Researcher: The target is transcription initiation factor IIA subunit 2 from Arabidopsis thaliana, and the binder is a nanobody, numbered sequentially along its chain.

Target: MATFELYRRSTIGMCLTETLDEMVQSGTLSPELAIQVLVQFDKSMTEALESQVKTKVSIKGHLHTYRFCDNVWTFILQDAMFKSDDRQENVSRVKIVACDSKLLTQ

Starting nanobody: EVQLVESGGRLVRTGGSLRLSCAASGFISSNYYMGWFRQAPGKEREVVAAINLGSGSTWHADFVKGRFTISRDNAKNTVYLQMNSLKPEDTAVYYCAAFNLLSARLGSEFGYWGQGTQVTVSS

Predicted structure:
């Protein structure tokens, strides 16, 4: 089954990957163990964001394009407005990447 | 399209030496590792050694330290595994692989793999 490493491209994911890469290059960590850590990071981020993040945000904008490829949706919105309970922000361009959590298995 | 081709596996006696080669056809980015994995019958595949294509830094498993050395030839896009003081426990199919930590996944999506070369160490 195909999995994806969506969260590795986040700020914390990039920091983790760079640190693991340094540890492999210095001889402290095997490449195989580094990959196992990254796989566990993928799972832990998915679980935490699904179960512990409860903030609701409304997003309105012009749908410029969308794509579905390899069970991943990509939406490009222009002139998007983000609205939460007491905040509103406007963003000229936003990219939304999404997938069905049922497709994330080990 | 990247293809990895191993060569050099053969039968040797305990205490002997071998040099394995892995030639890559096609472009592999400098943020990749190339390395050697081995699998003996009935055992799980295990990493033996790896080299970072950008920095040239190397990693060796504890069970081969002092005996095996990974290296590369920048001009030929080839990595080598020099295997000295071979033991019967080193008998396995040796696979070359190329992989990147940012996109690596477990199983068949790990990266690029060669077809393997048999190393047999007789007592």
């Amino acid at each position: 089954m195909a999995t994806f490493e969506l969260y590795r491209r986040s700020t914390i994911g990039m920091c983790l990957t760079e640190t693991l890469d340094e540890m492999v290059q210095s001889g402290t960590l095997s490449p195989e163990l580094a990959i196992q850590v990254l796989v566990q990071f993928d799972k832990s981020m998915t679980e935490a964001l699904e179960s512990q993040v409860k903030t609701k945000v409304s997003i309105k904008g012009h749908l410029h394009t969308y794509r579905f490829c390899d069970n991943v949706w990509t939406f490009i919105l222009q002139d998007a407005m983000f609205k939460s309970d007491d905040r509103q922000e406007n963003v000229s361009r936003v990219k939304i990447v999404a997938c069905d959590s049922k497709l994330l298995t080990q | 399209e990247v293809q990895l081709v191993e060569s050099g596996g053969r039968l040797v006696r305990t205490g002997g030496s071998l040099r394995l080669s892995c030639a890559a056809s096609g472009f592999i980015s400098s943020n990749y590792y190339m390395g050697w994995f081995r699998q003996a019958p009935g055992k799980e595949r295990e990493v033996v050694a790896a080299i970072n294509l950008g920095s040239g830094s190397t990693w060796h498993a504890d069970f081969v330290k002092g005996r095996f050395t990974i290296s590369r030839d920048n001009a030929k896009n080839t990595v080598y595994l020099q295997m000295n003081s071979l033991k019967p426990e080193d008998t396995a199919v040796y696979y070359c692989a190329a992989f990147n930590l940012l996109s690596a996944r477990l199983g068949s999506e790990f990266g690029y793999w060669g077809q393997g070369t048999q190393v047999t160490v007789s007592s």

Where is the site?

Modeller: It lies mostly on target helices, including charged E5, R8 and D21, polar Q25 and hydrophobic I35 and L38, with a loop from G27 to S30. All structures and effects on binding here come from computation, not experiment.

Researcher: Each mutant is compared with the baseline, the best design so far. What does R to K at nanobody position 105 do?

Modeller: It gives a better predicted binder, which becomes the baseline. The starting nanobody cannot be placed reliably, whereas here K105, in CDR3, rests against target T3 and forms a salt bridge with E5. Arginine is also positive, so charge alone does not explain the gain.

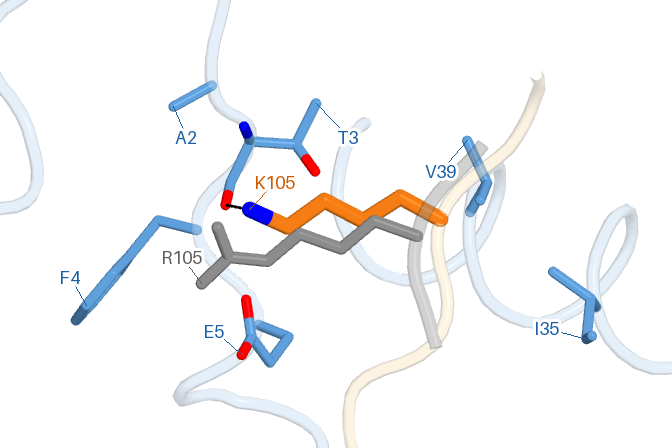
R to K at position 105 near target T3 and E5, with the old side chain gray, the new one orange and target residues blue. Each close-up shows one of several predicted models, with close polar atoms joined by dashes; the discussion ignores those that don't recur across predictions.

Researcher: What about L to F at 101, K to I at 105 and L to M at 106?

Modeller: The modelled interaction gets much weaker, so the baseline stays. In its CDR3, L101 sits against target L20, D21, I35 and L38, K105 pairs with E5, and L106 touches I35, Q36 and V39. The mutant has no reliable placement. Losing the salt bridge may contribute, but no mutation is isolated.

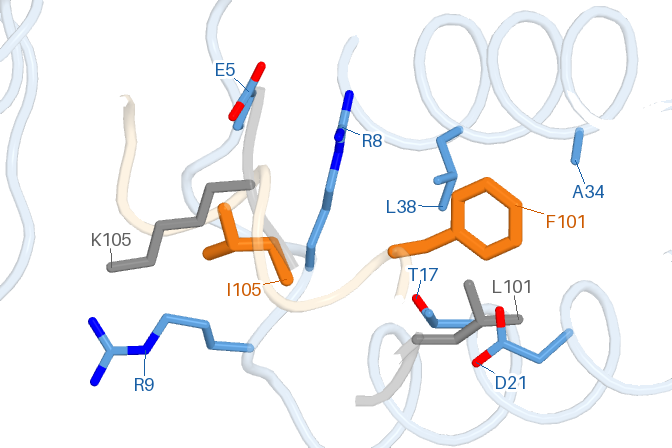
L to F at 101 and K to I at 105, overlaid in the new pose near target E5, R8 and D21.

Researcher: And S to T at 103, K to R at 105 and S to D at 108?

Modeller: The predicted effect is positive, and all three carry forward. R105 keeps the salt bridge to target E5. T103 grazes target R8, much as serine does, and neither residue at 108 makes steady contact. These contacts leave the gain unexplained.

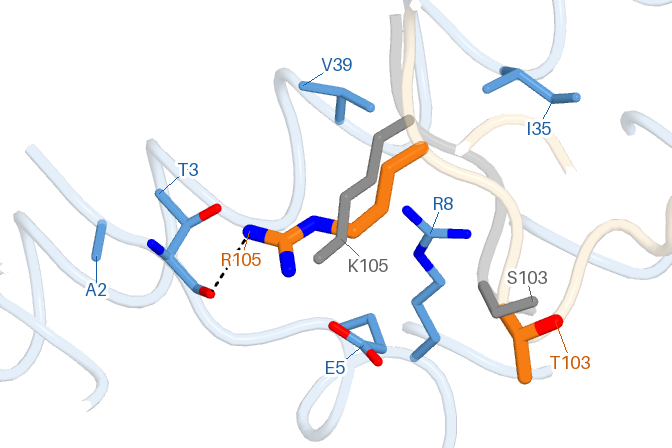
K to R at 105 and S to T at 103, near target T3, E5 and R8.

Researcher: How about W to S at 59, T to W at 103 and A to K at 104?

Modeller: That is a far poorer predicted binder, with no dependable pose. The baseline's W59, in CDR2, covers target G27, S30 and P31, while A104 touches I35 and hydrogen-bonds through its backbone to R8. Serine removes a broad ring, and tryptophan and lysine add bulk near target R8, the lysine with a like charge. Any of these could hurt.

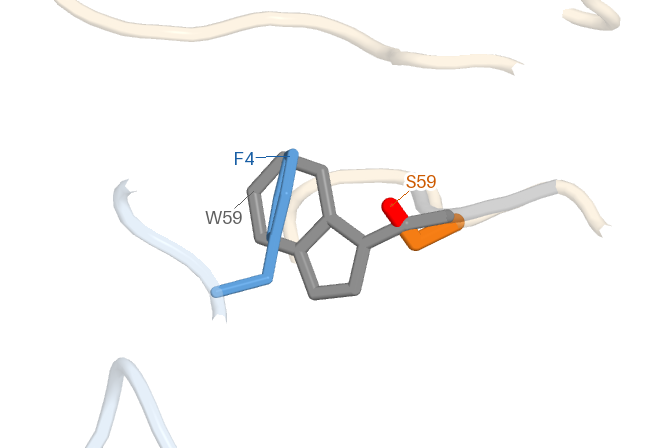
W to S at 59, overlaid in the new pose near target F4.

Researcher: What happens with Y to T at 33, A to Q at 104 and R to M at 105?

Modeller: They are expected to reduce affinity sharply, and the placement becomes uncertain. In the baseline, Y33 of CDR1 hydrogen-bonds to the side chain and backbone of target D21 and lies against V24 and Q25. Threonine probably cannot reach as far, glutamine may crowd target I35, and methionine cannot form the E5 salt bridge. Their separate costs are unknown.

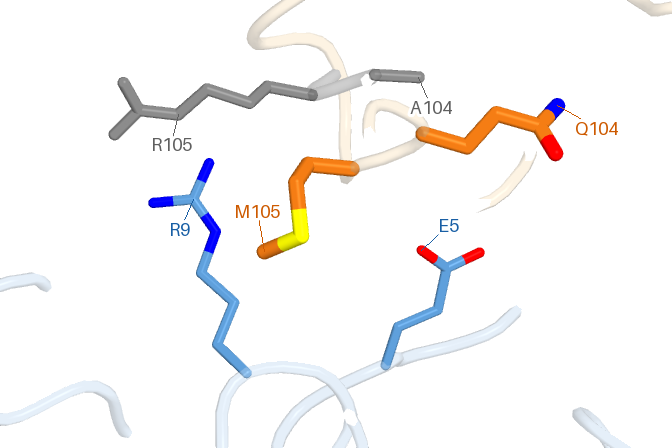
R to M at 105 and A to Q at 104, overlaid in the new pose near target E5 and R9.

Researcher: And S to G at 57 with F to L at 110?

Modeller: The modelled interaction gets stronger, making this the baseline. Both direct contacts actually shrink: S57 rests on target Q25 and F110 on E32 and I35, whereas G57 only brushes Q25 and L110 only brushes I35. However, binder T58 gains a backbone-to-backbone hydrogen bond with Q25. Glycine's flexibility may let CDR2 settle there, though neither mutation can take sole credit.

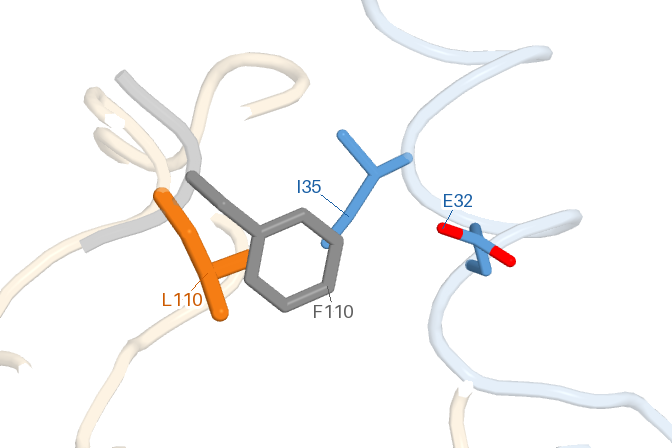
F to L at 110, beside target E32 and I35.

Researcher: What of Y to K at 33 with N to Y at 52?

Modeller: The predicted effect is strongly negative, and the nanobody sits differently. K33 forms a salt bridge with target D21 but lacks tyrosine's contacts with V24 and Q25. Position 52 leaves target Q25 for E18, D21 and E22, hydrogen-bonding to the latter two. New polar contacts apparently do not compensate for the lost arrangement.

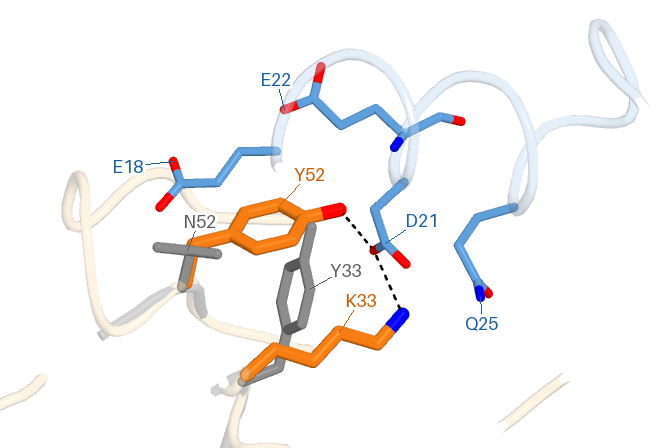
Y to K at 33 and N to Y at 52, overlaid in the new pose near target E18, D21, E22 and Q25.

Researcher: And N to H at 52 alone?

Modeller: Predicted binding is about the same, so N52 stays. Histidine keeps the contact with target Q25 and adds a hydrogen bond to it. Such a bond may bring little because it replaces bonds to water.

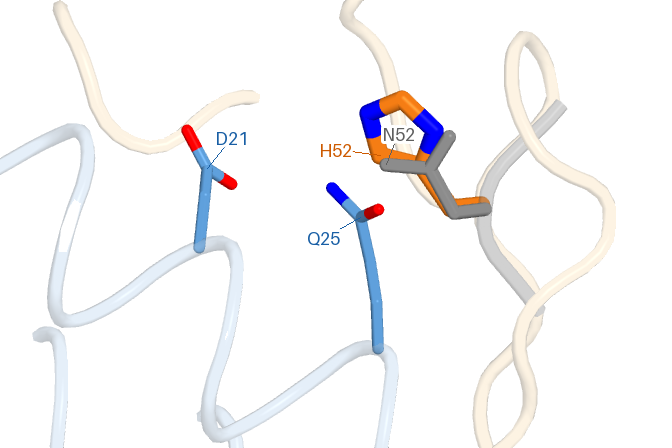
N to H at 52, near target D21 and Q25.

Researcher: How do N to S at 31 and L to F at 101 fare?

Modeller: The predicted effect is neutral, and neither is kept. Binder position 31 makes no steady contact either way. F101 retains leucine's backbone hydrogen bond to target R8 and most of its packing, trading L20 for V24 and P31. Elsewhere, binder W59 gains a hydrogen bond while T58 loses its own. This tolerance suggests that the earlier F101 mutant suffers more from its changes at 105 or 106, although the background differs.

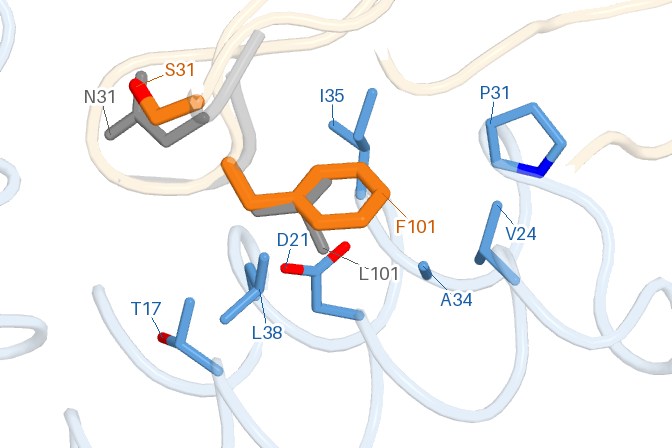
L to F at 101 and N to S at 31, with target D21, V24, I35 and L38.

Researcher: What about M to I at 34, L to Q at 102 and L to F at 110?

Modeller: The modelled interaction is essentially unchanged, and the baseline stands. Binder position 34 has no stable target contact. Q102 exchanges leucine's packing on target T17 for glancing contacts, while F110 regains E32 and I35.

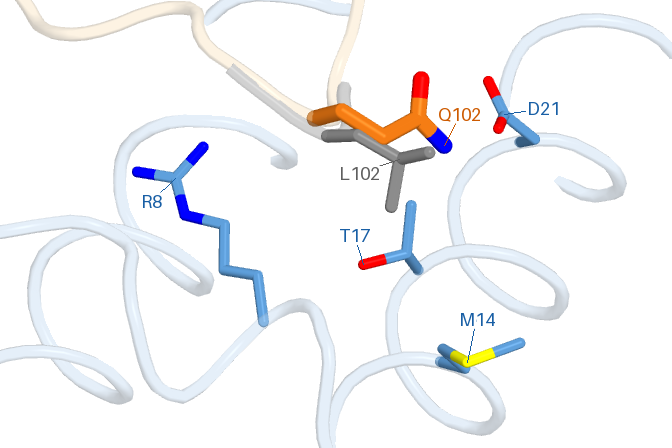
L to Q at 102, near target R8, M14, T17 and D21.

Researcher: And L to Q at 102 by itself?

Modeller: It is an equally good predicted binder, or nearly so, and is not kept. Glutamine only skims target E5, R8, M14 and T17, so leucine's hydrophobic contact with T17 seems dispensable.

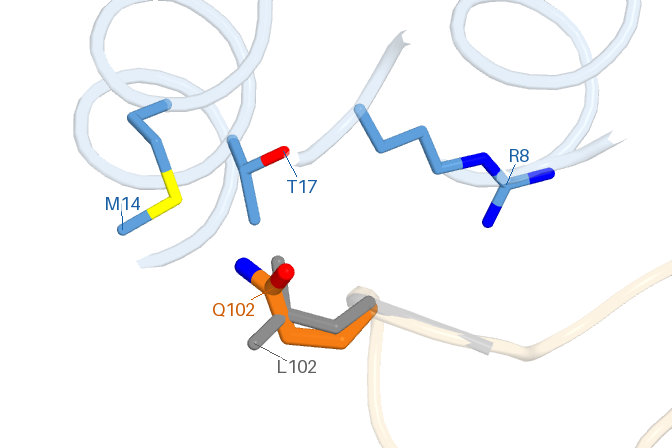
L to Q at 102, beside target R8, M14 and T17.

Researcher: What do L to F at 102, D to S at 108 and L to F at 110 do?

Modeller: Expected affinity hardly moves, so the baseline remains. F102 extends from target T17 to R9 and M14, F110 rests on I35, and position 108 still has no steady partner. More contact need not mean stronger predicted binding.

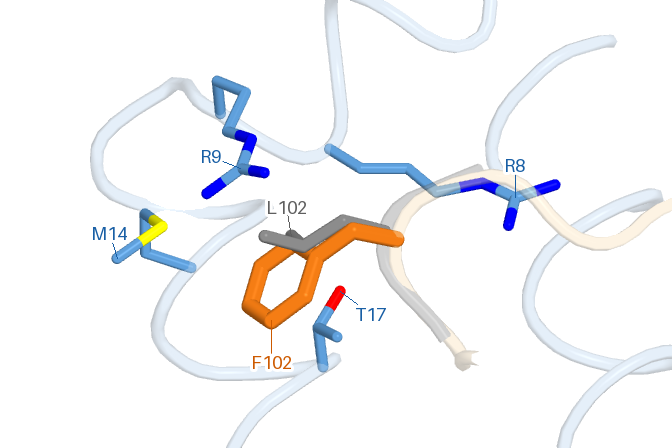
L to F at 102, near target R8, R9, M14 and T17.

Researcher: How about L to Q at 102, A to F at 104 and R to K at 105?

Modeller: This mutant is a much poorer predicted binder and cannot be placed with confidence. Q102 is tolerated alone, and K105 helps in an earlier background, so suspicion falls on F104. Alanine there lies against target I35 with its backbone bonded to R8, and a large ring may not fit.

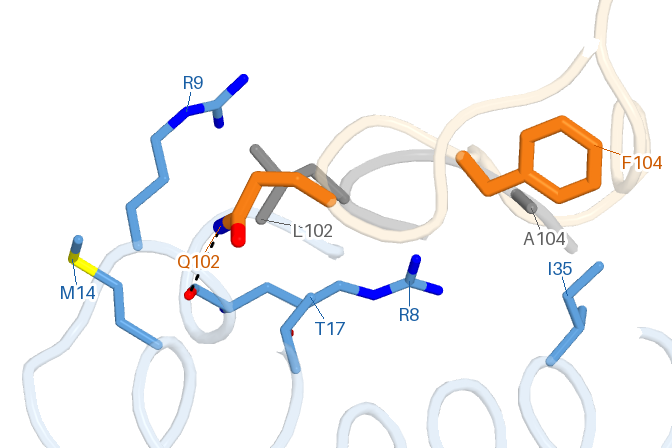
L to Q at 102 and A to F at 104, near target R8, T17 and I35.

Researcher: And W to M at 59?

Modeller: That single mutation is expected to reduce affinity greatly. The baseline's tryptophan spreads over target G27, L29, S30 and P31, while the mutant has no trustworthy pose. Methionine is hydrophobic too, so the ring's breadth and rigidity probably matter.

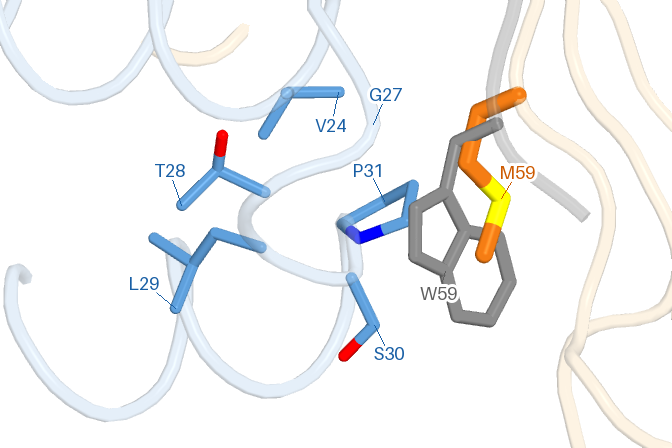
W to M at 59, beside target G27, L29, S30 and P31.

Researcher: Which design is best overall?

Modeller: The one with S to G at 57, S to T at 103, S to D at 108 and F to L at 110. It is a far better predicted binder than the start, with moderate confidence in its interface.

Its sequence: EVQLVESGGRLVRTGGSLRLSCAASGFISSNYYMGWFRQAPGKEREVVAAINLGSGGTWHADFVKGRFTISRDNAKNTVYLQMNSLKPEDTAVYYCAAFNLLTARLGDELGYWGQGTQVTVSS

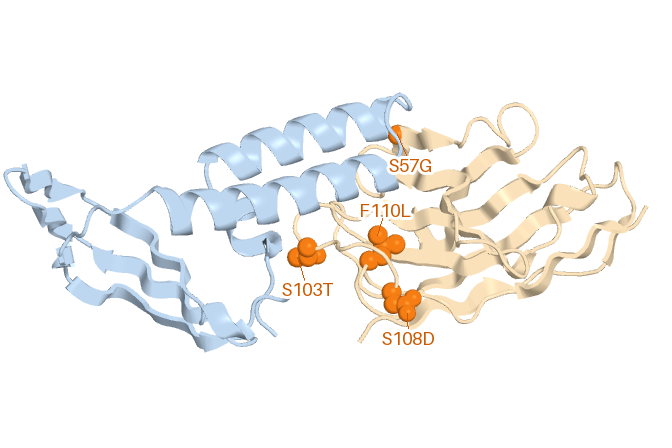
The whole final complex, with the target pale blue, the binder pale orange and side chains that differ from the start as orange spheres.

Researcher: What does this target want from a binder?

Modeller: The predictions favor tryptophan at binder position 59, over the target loop and P31, and probably tyrosine at 33, bonding to target D21. Binder N52, S55 and the T58 backbone engage target Q25, perhaps helped by glycine at 57.

In CDR3, they favor hydrophobic side chains around target I35: F99, leucine or phenylalanine at 101, small A104 and L106. The backbones of 101 and 104 hold target R8, while arginine or lysine at 105 suits E5. Binder position 102 is permissive.

Avoid replacing W59 with a smaller side chain. Replacing Y33, enlarging A104 and removing the charge at 105 also look risky, though that evidence comes only from combined mutations.